# Tuning a minibinder against a Moheibacter enzyme

The target is oxepin-CoA hydrolase / 3-oxo-5,6-dehydrosuberyl-CoA semialdehyde dehydrogenase from Moheibacter, possibly just one domain of it: MIDIQNHPVISNLLKKLNPETQPVFGIMTSQHMIEHLILLAKLSNGGIKGQLMRSEETAVKWKQGLIYTDMEFPMGIRVPGQEENTLPELRYENLQKAIEKLENELKIFEEFYKDDKEKSMMHPALGLLNYDEWIVFHSKHFAHHFKQFGLV

The starting binder has 69 residues: MTIKELIKEFEKLIKSDFSDDMIELMENLSKKQLEILVKIVKKAKEKGKTPEELRKIIIQYVYMMILNY

Predicted starting complex, target first:
Amino acid sequence: MIDIQNHPVISNLLKKLNPETQPVFGIMTSQHMIEHLILLAKLSNGGIKGQLMRSEETAVKWKQGLIYTDMEFPMGIRVPGQEENTLPELRYENLQKAIEKLENELKIFEEFYKDDKEKSMMHPALGLLNYDEWIVFHSKHFAHHFKQFGLV
Amino acid sequence: MTIKELIKEFEKLIKSDFSDDMIELMENLSKKQLEILVKIVKKAKEKGKTPEELRKIIIQYVYMMILNY
């Protein structure tokens, strides 16, 4: 678990990341990983309105497992149709710009929920998550990807 | 085809527009991923899937790729 509410700690960990840092698993580059985290932050903070991608029954089951148990993200799972040479184009000029964007999206996340922590946003795989549930998701998700790049 | 042209191709196939949010997500996929999806969608259309069913296929694929774990 990474405390994603502790922005200085997150920023200090991210200073260890450089464009050529190799993943321990998977095919992402450093910047692809950061841009992936940006997208999930935007789903949580109102920047992107998500849609459920699976049945409600399945989403509830996965939410209970990932959010309400000690389950961690499994390493090395391959998504059907994902190949080594299918990495998306990078949307930010360089790694530092992507990191700055991610840090800003975390600030927007805190602001979005400051007056109503019961507000919820759709996670496409887990269903509606409120502030506390998104905190657990991001804490596990950041830990998974920070391990992927040796930051923790 | 560019990613924007591929997105317009999808909108023609489903006879409706994507939201700005969905377009942003699609632009975060690779061109190759979107090209594979075009083939999947066209095959589904040949099998008689409705525009609504085709939209659902697109959405599921996009989120599956975005959420890669």
């Amino acid at each position: 678990m990474i405390d994603i509410q502790n922005h200085p700690v997150i920023s200090n960990l991210l200073k260890k990341l450089n464009p050529e840092t190799q993943p321990v698993f998977g095919i992402m580059t450093s910047q692809h990983m950061i841009e992936h985290l940006i997208l999930l932050a935007k789903l949580s903070n109102g920047g992107i309105k998500g849609q459920l991608m699976r049945s409600e029954e399945t989403a509830v089951k996965w939410k209970q497992g990932l959010i309400y148990t000690d389950m961690e993200f499994p390493m090395g799972i391959r998504v059907p149709g994902q190949e080594e040479n299918t990495l998306p184009e990078l949307r930010y000029e360089n790694l530092q710009k992507a990191i700055e964007k991610l840090e800003n999206e975390l600030k927007i996340f805190e602001e979005f929920y400051k007056d109503d922590k019961e507000k919820s946003m759709m996670h496409p795989a887990l269903g509606l998550l409120n502030y506390d549930e998104w905190i657990v998701f991001h804490s596990k998700h950041f830990a998974h990807h920070f391990k992927q790049f040796g930051l923790v | 085809m560019t990613i924007k042209e591929l997105i317009k191709e999808f909108e023609k196939l489903i006879k409706s527009d994507f939201s700005d949010d969905m377009i942003e997500l699609m632009e975060n996929l690779s061109k190759k991923q979107l090209e594979i999806l075009v083939k999947i969608v066209k095959k589904a259309k040949e099998k008689g899937k409705t525009p609504e069913e085709l939209r659902k296929i697109i959405i599921q694929y996009v989120y599956m790729m975005i959420l890669n774990y």

The site spans the target's helical H36, L39 and K42 and the loops around them. Binder helix 2 starts against target L39, K42, I48 and R91, helix 3 meets T86, and helix 4 lies along Q51, M53, V79 and P124. All structures and outcomes here are computed, not measured.

## Trial 1: Q33S

Will Q33S let the binder engage the target more strongly?

Prediction: Yes, more strongly, and the change stays. The helix 3 glutamine rests against target T86, which serine only grazes. Elsewhere, binder Y69 gains a backbone hydrogen bond to target H145, while binder E27 loses its salt bridge to target R91. The benefit may be indirect.

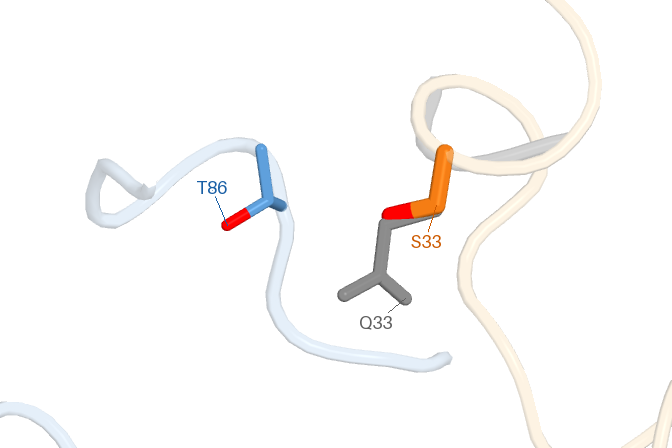
Q33S beside target T86, with the old side chain gray, the new one orange and the target blue. Only one of the repeated predictions is pictured each time, with dashes for its possible hydrogen bonds; some don't hold up in repeat predictions, and the text doesn't count them.

## Trial 2: E27F and Y63V

What are E27F and Y63V likely to do to binding?

Prediction: Likely diminish it greatly, leaving no reliable pose. Binder E27 hydrogen-bonds through its backbone to target R91. Y63, on helix 4, bonds to the target's Q51 backbone and lies against M53 and P124. Valine lacks that reach and hydroxyl, though either change could be responsible.

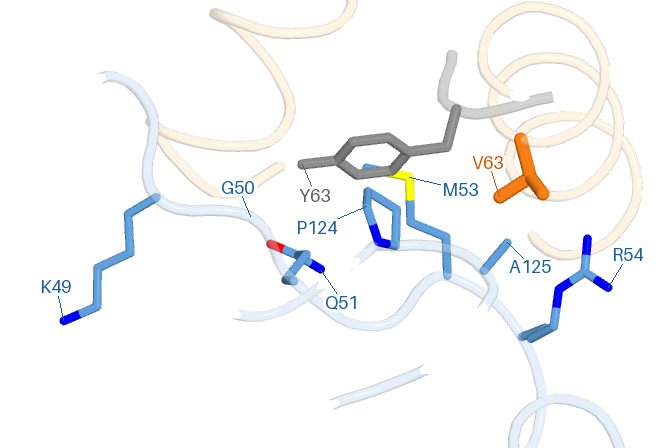
Y63V near target Q51, M53 and P124.

## Trial 3: E27T

What is the expected affinity change for E27T?

Prediction: None to speak of, so E27 stays. Its backbone hydrogen bond from helix 2 to target R91 gives way to a faint touch, suggesting that this bond contributes little.

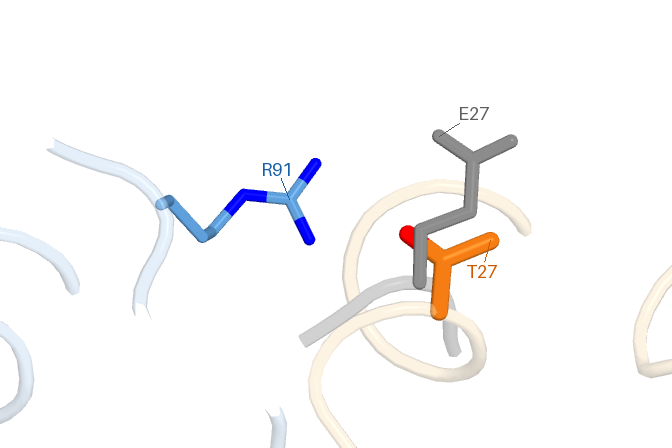
E27T beside target R91.

## Trial 4: Y69Q

Is Y69Q a downgrade from the best design so far?

Prediction: No, an upgrade, and it is kept. The binder's terminal tyrosine contacts target I27, M28, H36 and L87 and hydrogen-bonds to Q82, T86 and H145. Glutamine retains only M28 and H36. However, binder E27 regains its salt bridge to target R91, so a slimmer terminus may let the binder settle better.

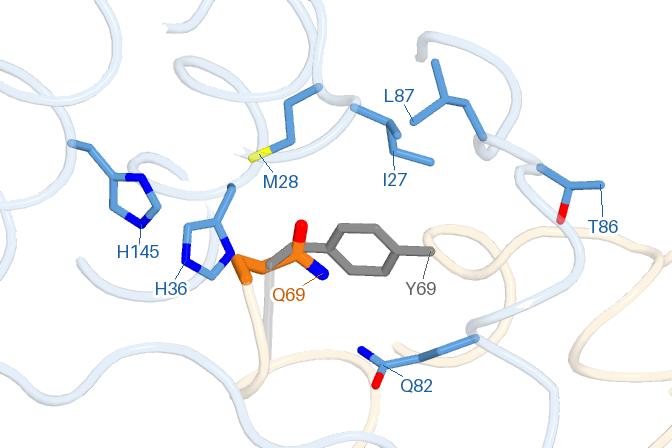
Y69Q among target M28, H36, Q82 and H145.

## Trial 5: S30R and L67M

Do S30R and L67M cost us anything in binding?

Prediction: Yes, a great deal, and no dependable complex emerges. The binder's loop residue S30 sits against target T86, and L67 on helix 4 against target H123 and P124. Arginine may crowd the loop, or methionine may fit less snugly than leucine.

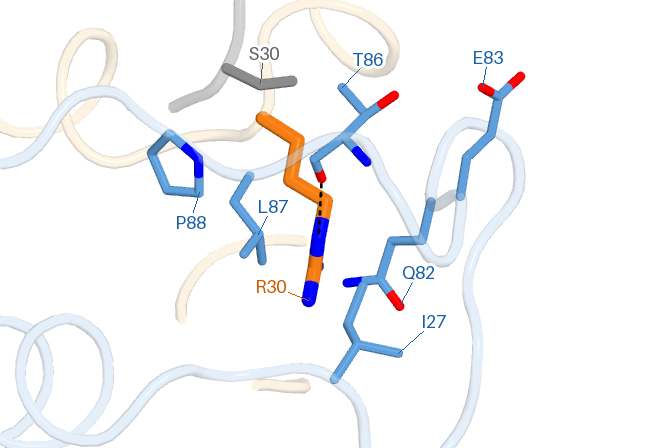
S30R near target T86, L87 and P88.

## Trial 6: K32Y and Y61I

Will K32Y and Y61I strengthen the binder's hold?

Prediction: No, it holds about as strongly, and neither is kept. On helix 3, position 32 trades target E84 for N85 while retaining T86. On helix 4, isoleucine gives up tyrosine's hydrogen bond to the target's P80 backbone. A new bond from binder S30 to target N85 may compensate.

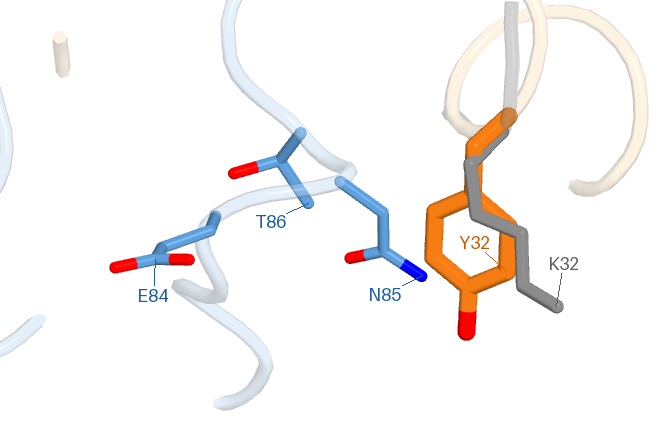
K32Y beside target E84, N85 and T86.

## Trial 7: R55K and M65K

How are R55K and M65K likely to affect binding?

Prediction: They likely enhance it, and both helix 4 changes carry forward. Position 55 has no lasting target contact either way. Binder M65 leans on target V79 and Q82, whereas lysine brushes Q82 and E83. Positive charge near that glutamate may help, although no salt bridge appears.

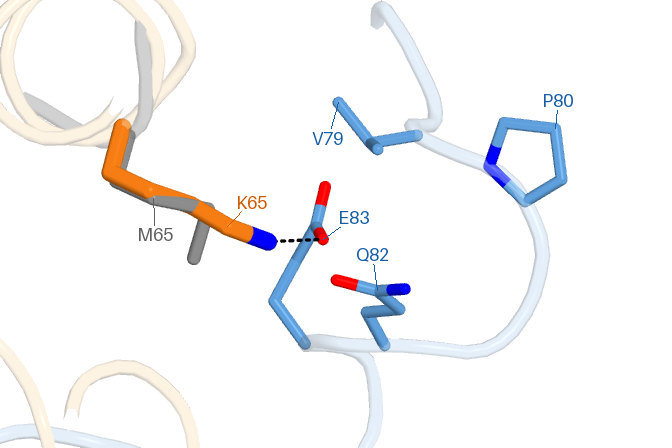
M65K near target V79, Q82 and E83.

## Trial 8: L29I and K56R

What affinity change should we expect from L29I and K56R?

Prediction: An increase, so both stay. The binder's loop position 29 skims target P88 before and after. On helix 4, arginine hydrogen-bonds to the target's L52 backbone, where lysine has no steady partner. Its longer reach is a plausible cause, but binder S30 also gains packing against target L87, and neither change is tested alone.

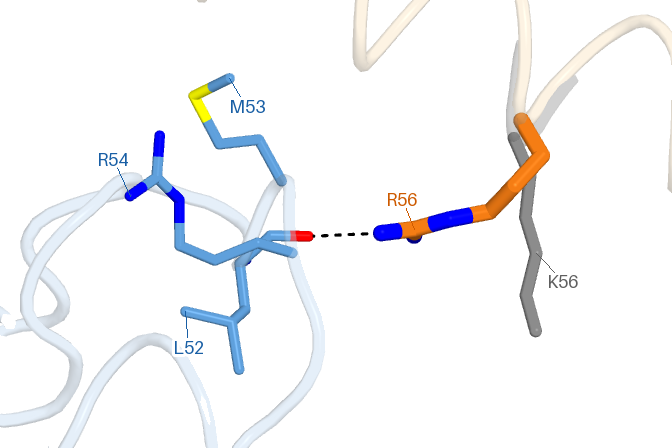
K56R beside target L52, M53 and R54.

## Trial 9: E24S and L67D

Should we consider E24S with L67D a downgrade?

Prediction: Yes, a severe one, with no trustworthy pose. E24 on helix 2 forms a salt bridge with target K42, and binder L67 nestles against target H123, P124 and A125. Serine removes the charge pairing, while aspartate puts a charge against largely nonpolar neighbors. Either could hurt.

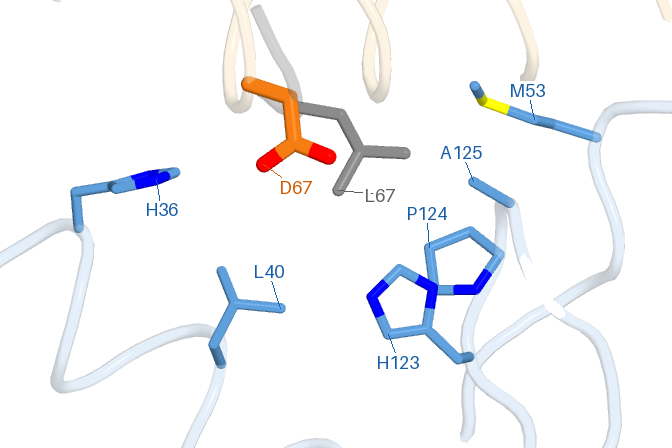
L67D among target H123, P124 and A125.

## Trial 10: I3V, N28S and S33Q

Is there a binding cost to I3V, N28S and S33Q?

Prediction: No, binding improves, and all three are kept. Valine on helix 1 eases away from target E89, serine on helix 2 keeps contact with target L39, and the restored Q33 reaches target E84, where S33 has no steady contact. Binder E24 adds a salt bridge to target R91, and binder Q69 a hydrogen bond to target H36. Smaller side chains may allow closer seating, but no single change can claim the gain.

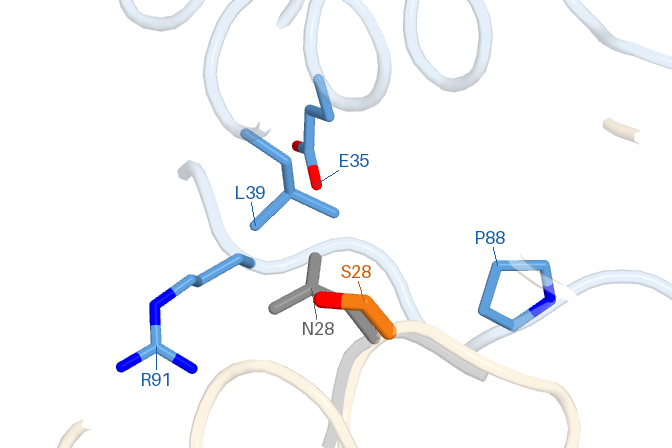
N28S near target L39, P88 and R91.

## Trial 11: I29M

Will I29M make the binder engage more strongly?

Prediction: No, far less strongly, and its placement becomes uncertain. This loop isoleucine only grazes target P88, so target contacts don't explain the drop. Perhaps it shapes the turn between binder helices 2 and 3 in a way unbranched methionine cannot.

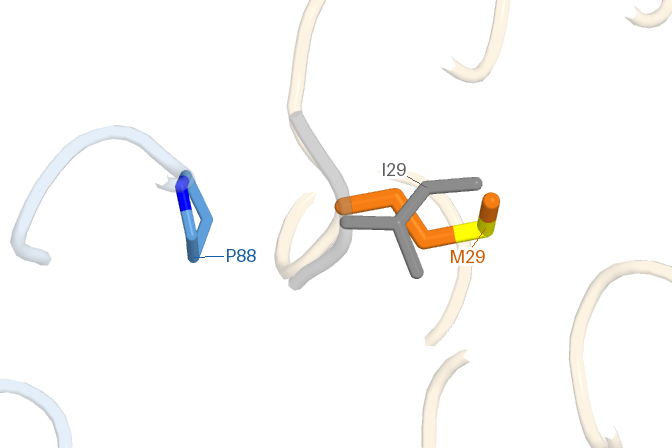
I29M beside target P88.

## Trial 12: I36T and I59V

What are I36T and I59V likely to do to binding?

Prediction: Likely nothing, and neither is adopted. Position 36 on helix 3 shifts its glancing contact from target E84 to E83. On helix 4, valine still meets target Q51, so isoleucine's extra carbon seems dispensable.

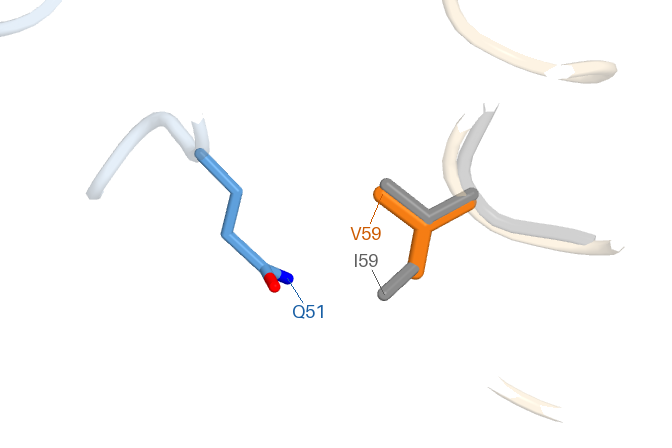
I59V beside target Q51.

## Trial 13: I29Y and Q60E

How is affinity expected to move with I29Y and Q60E?

Prediction: Sharply down, without a convincing pose. Binder I29 lightly touches target P88, and Q60 on helix 4 rests on target M53. Tyrosine may disturb the loop as methionine seems to, though the new negative charge could also contribute.

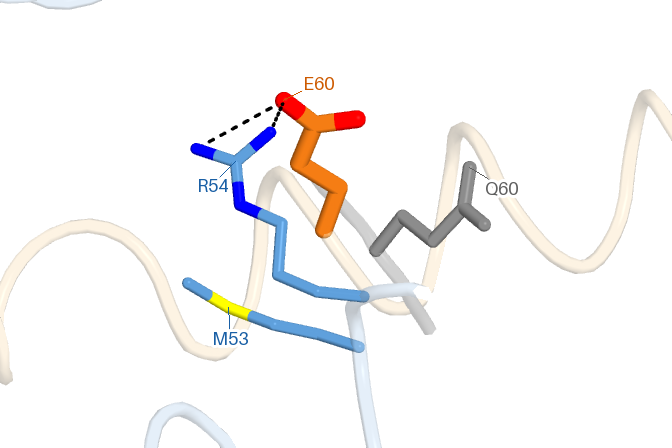
Q60E near target M53 and R54.

## Trial 14: E24Y

Is E24Y a step down from the best design so far?

Prediction: No, essentially a lateral move, so E24 remains. Tyrosine gives up the salt bridges to target K42 and R91 but lies against both, as well as L39 and I48. Its backbone and binder S28 gain hydrogen bonds to target R91. These contacts apparently offset the lost charge pairing.

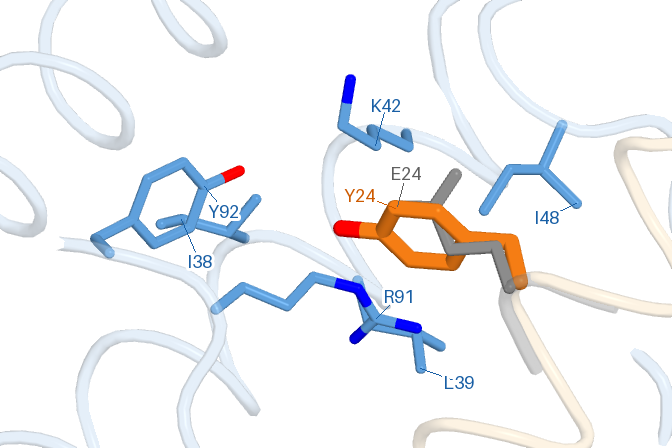
E24Y among target L39, K42, I48 and R91.

## Trial 15: Q60K

Does Q60K cost any binding?

Prediction: No cost; binding holds, but Q60 stays. Both side chains lie against target M53, probably through their similar hydrocarbon stems.

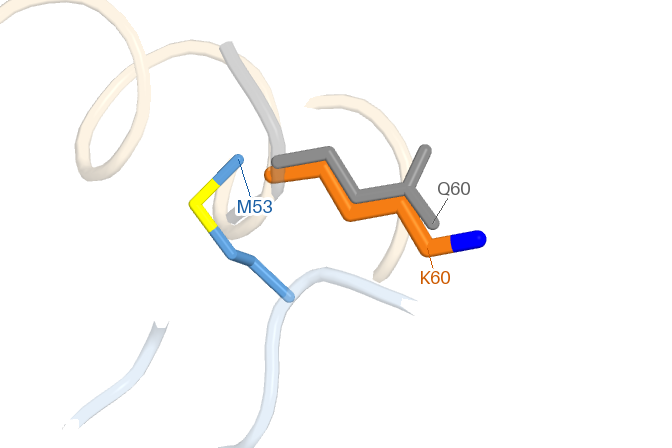
Q60K beside target M53.

## Trial 16: I59V, M64A and N68S

Will I59V, M64A and N68S tighten binding?

Prediction: No, it is about the same, and none is kept. Along helix 4, position 59 still meets target Q51, position 64 still brushes target M53, and position 68 loses a faint touch on target R78. The trimmed atoms appear to do little.

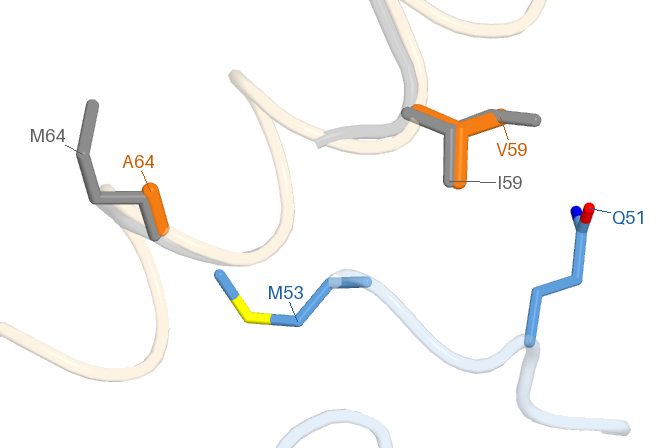
I59V and M64A near target Q51 and M53.

## Trial 17: S30N

What's S30N likely to do to binding?

Prediction: Likely diminish it, so serine stays. Both residues fit against target T86 and L87, but asparagine swaps the hydrogen bond to T86 for one to the L87 backbone. Binder K32 loses its packing against target T86, and binder Q69 its bond to target H36, suggesting that the larger residue nudges the interface.

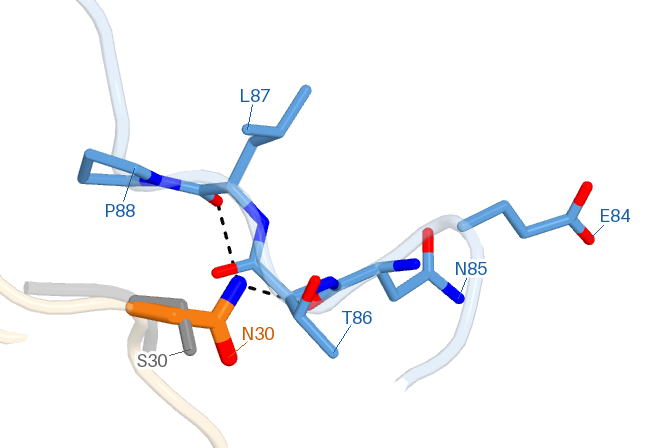
S30N beside target T86 and L87.

## Trial 18: E27L and I29Y

What is the expected affinity change for E27L with I29Y?

Prediction: A large decrease, with no credible pose. Leucine cannot reproduce binder E27's salt bridge to target R91, and tyrosine again replaces the loop isoleucine near target P88. Earlier results make position 29 the suspect, without clearing E27L.

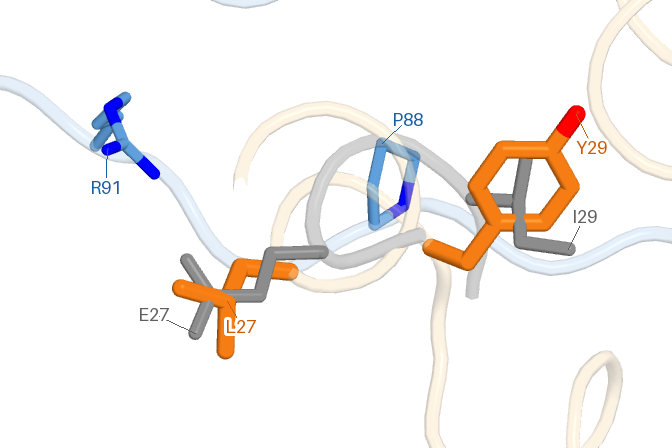
E27L and I29Y near target P88 and R91, with the variant laid onto the earlier design's pose.

## What this target wants

The best design comes from trial 10 and is predicted to bind far better than the start, with a confidently modelled interface. It carries I3V, N28S, L29I, R55K, K56R, M65K and Y69Q, with Q33S reversed.

Final sequence: MTVKELIKEFEKLIKSDFSDDMIELMESISKKQLEILVKIVKKAKEKGKTPEELKRIIIQYVYMKILNQ

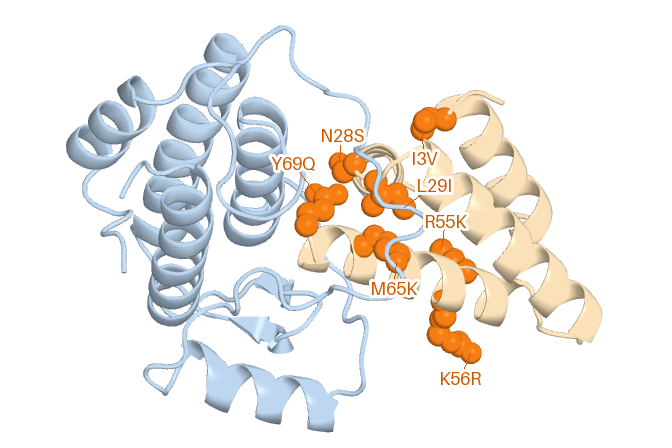
The final complex, with the target pale blue, the binder pale orange and side chains that differ from the start as orange spheres.

On binder helix 2, the predictions favor nonpolar contact with target L39 and I48, flanked by charge pairs. Binder D21 and L25 cover target I48, while E24 and E27 pair with target R91, and E24 also with target K42. Tyrosine serves about equally at position 24.

In the following binder loop, they favor a branched aliphatic residue at 29 and a small hydrogen-bonding serine at 30, facing target T86. Avoid methionine at 29 and asparagine at 30. Tyrosine at 29 and arginine at 30 are also suspect, though tested only alongside other changes.

On helix 4, the favored design has R56 within reach of the target backbone, aromatic Y63 against target Q51, M53 and P124, and hydrophobic I66 and L67 against target L39 and P124, respectively. Every variant replacing Y63 or L67 fares far worse, as does the one with glutamate at 60, though each carries a second change. Binder positions 59, 64 and 68 tolerate smaller side chains, and at 69 the predictions prefer glutamine to tyrosine beside target M28 and H36.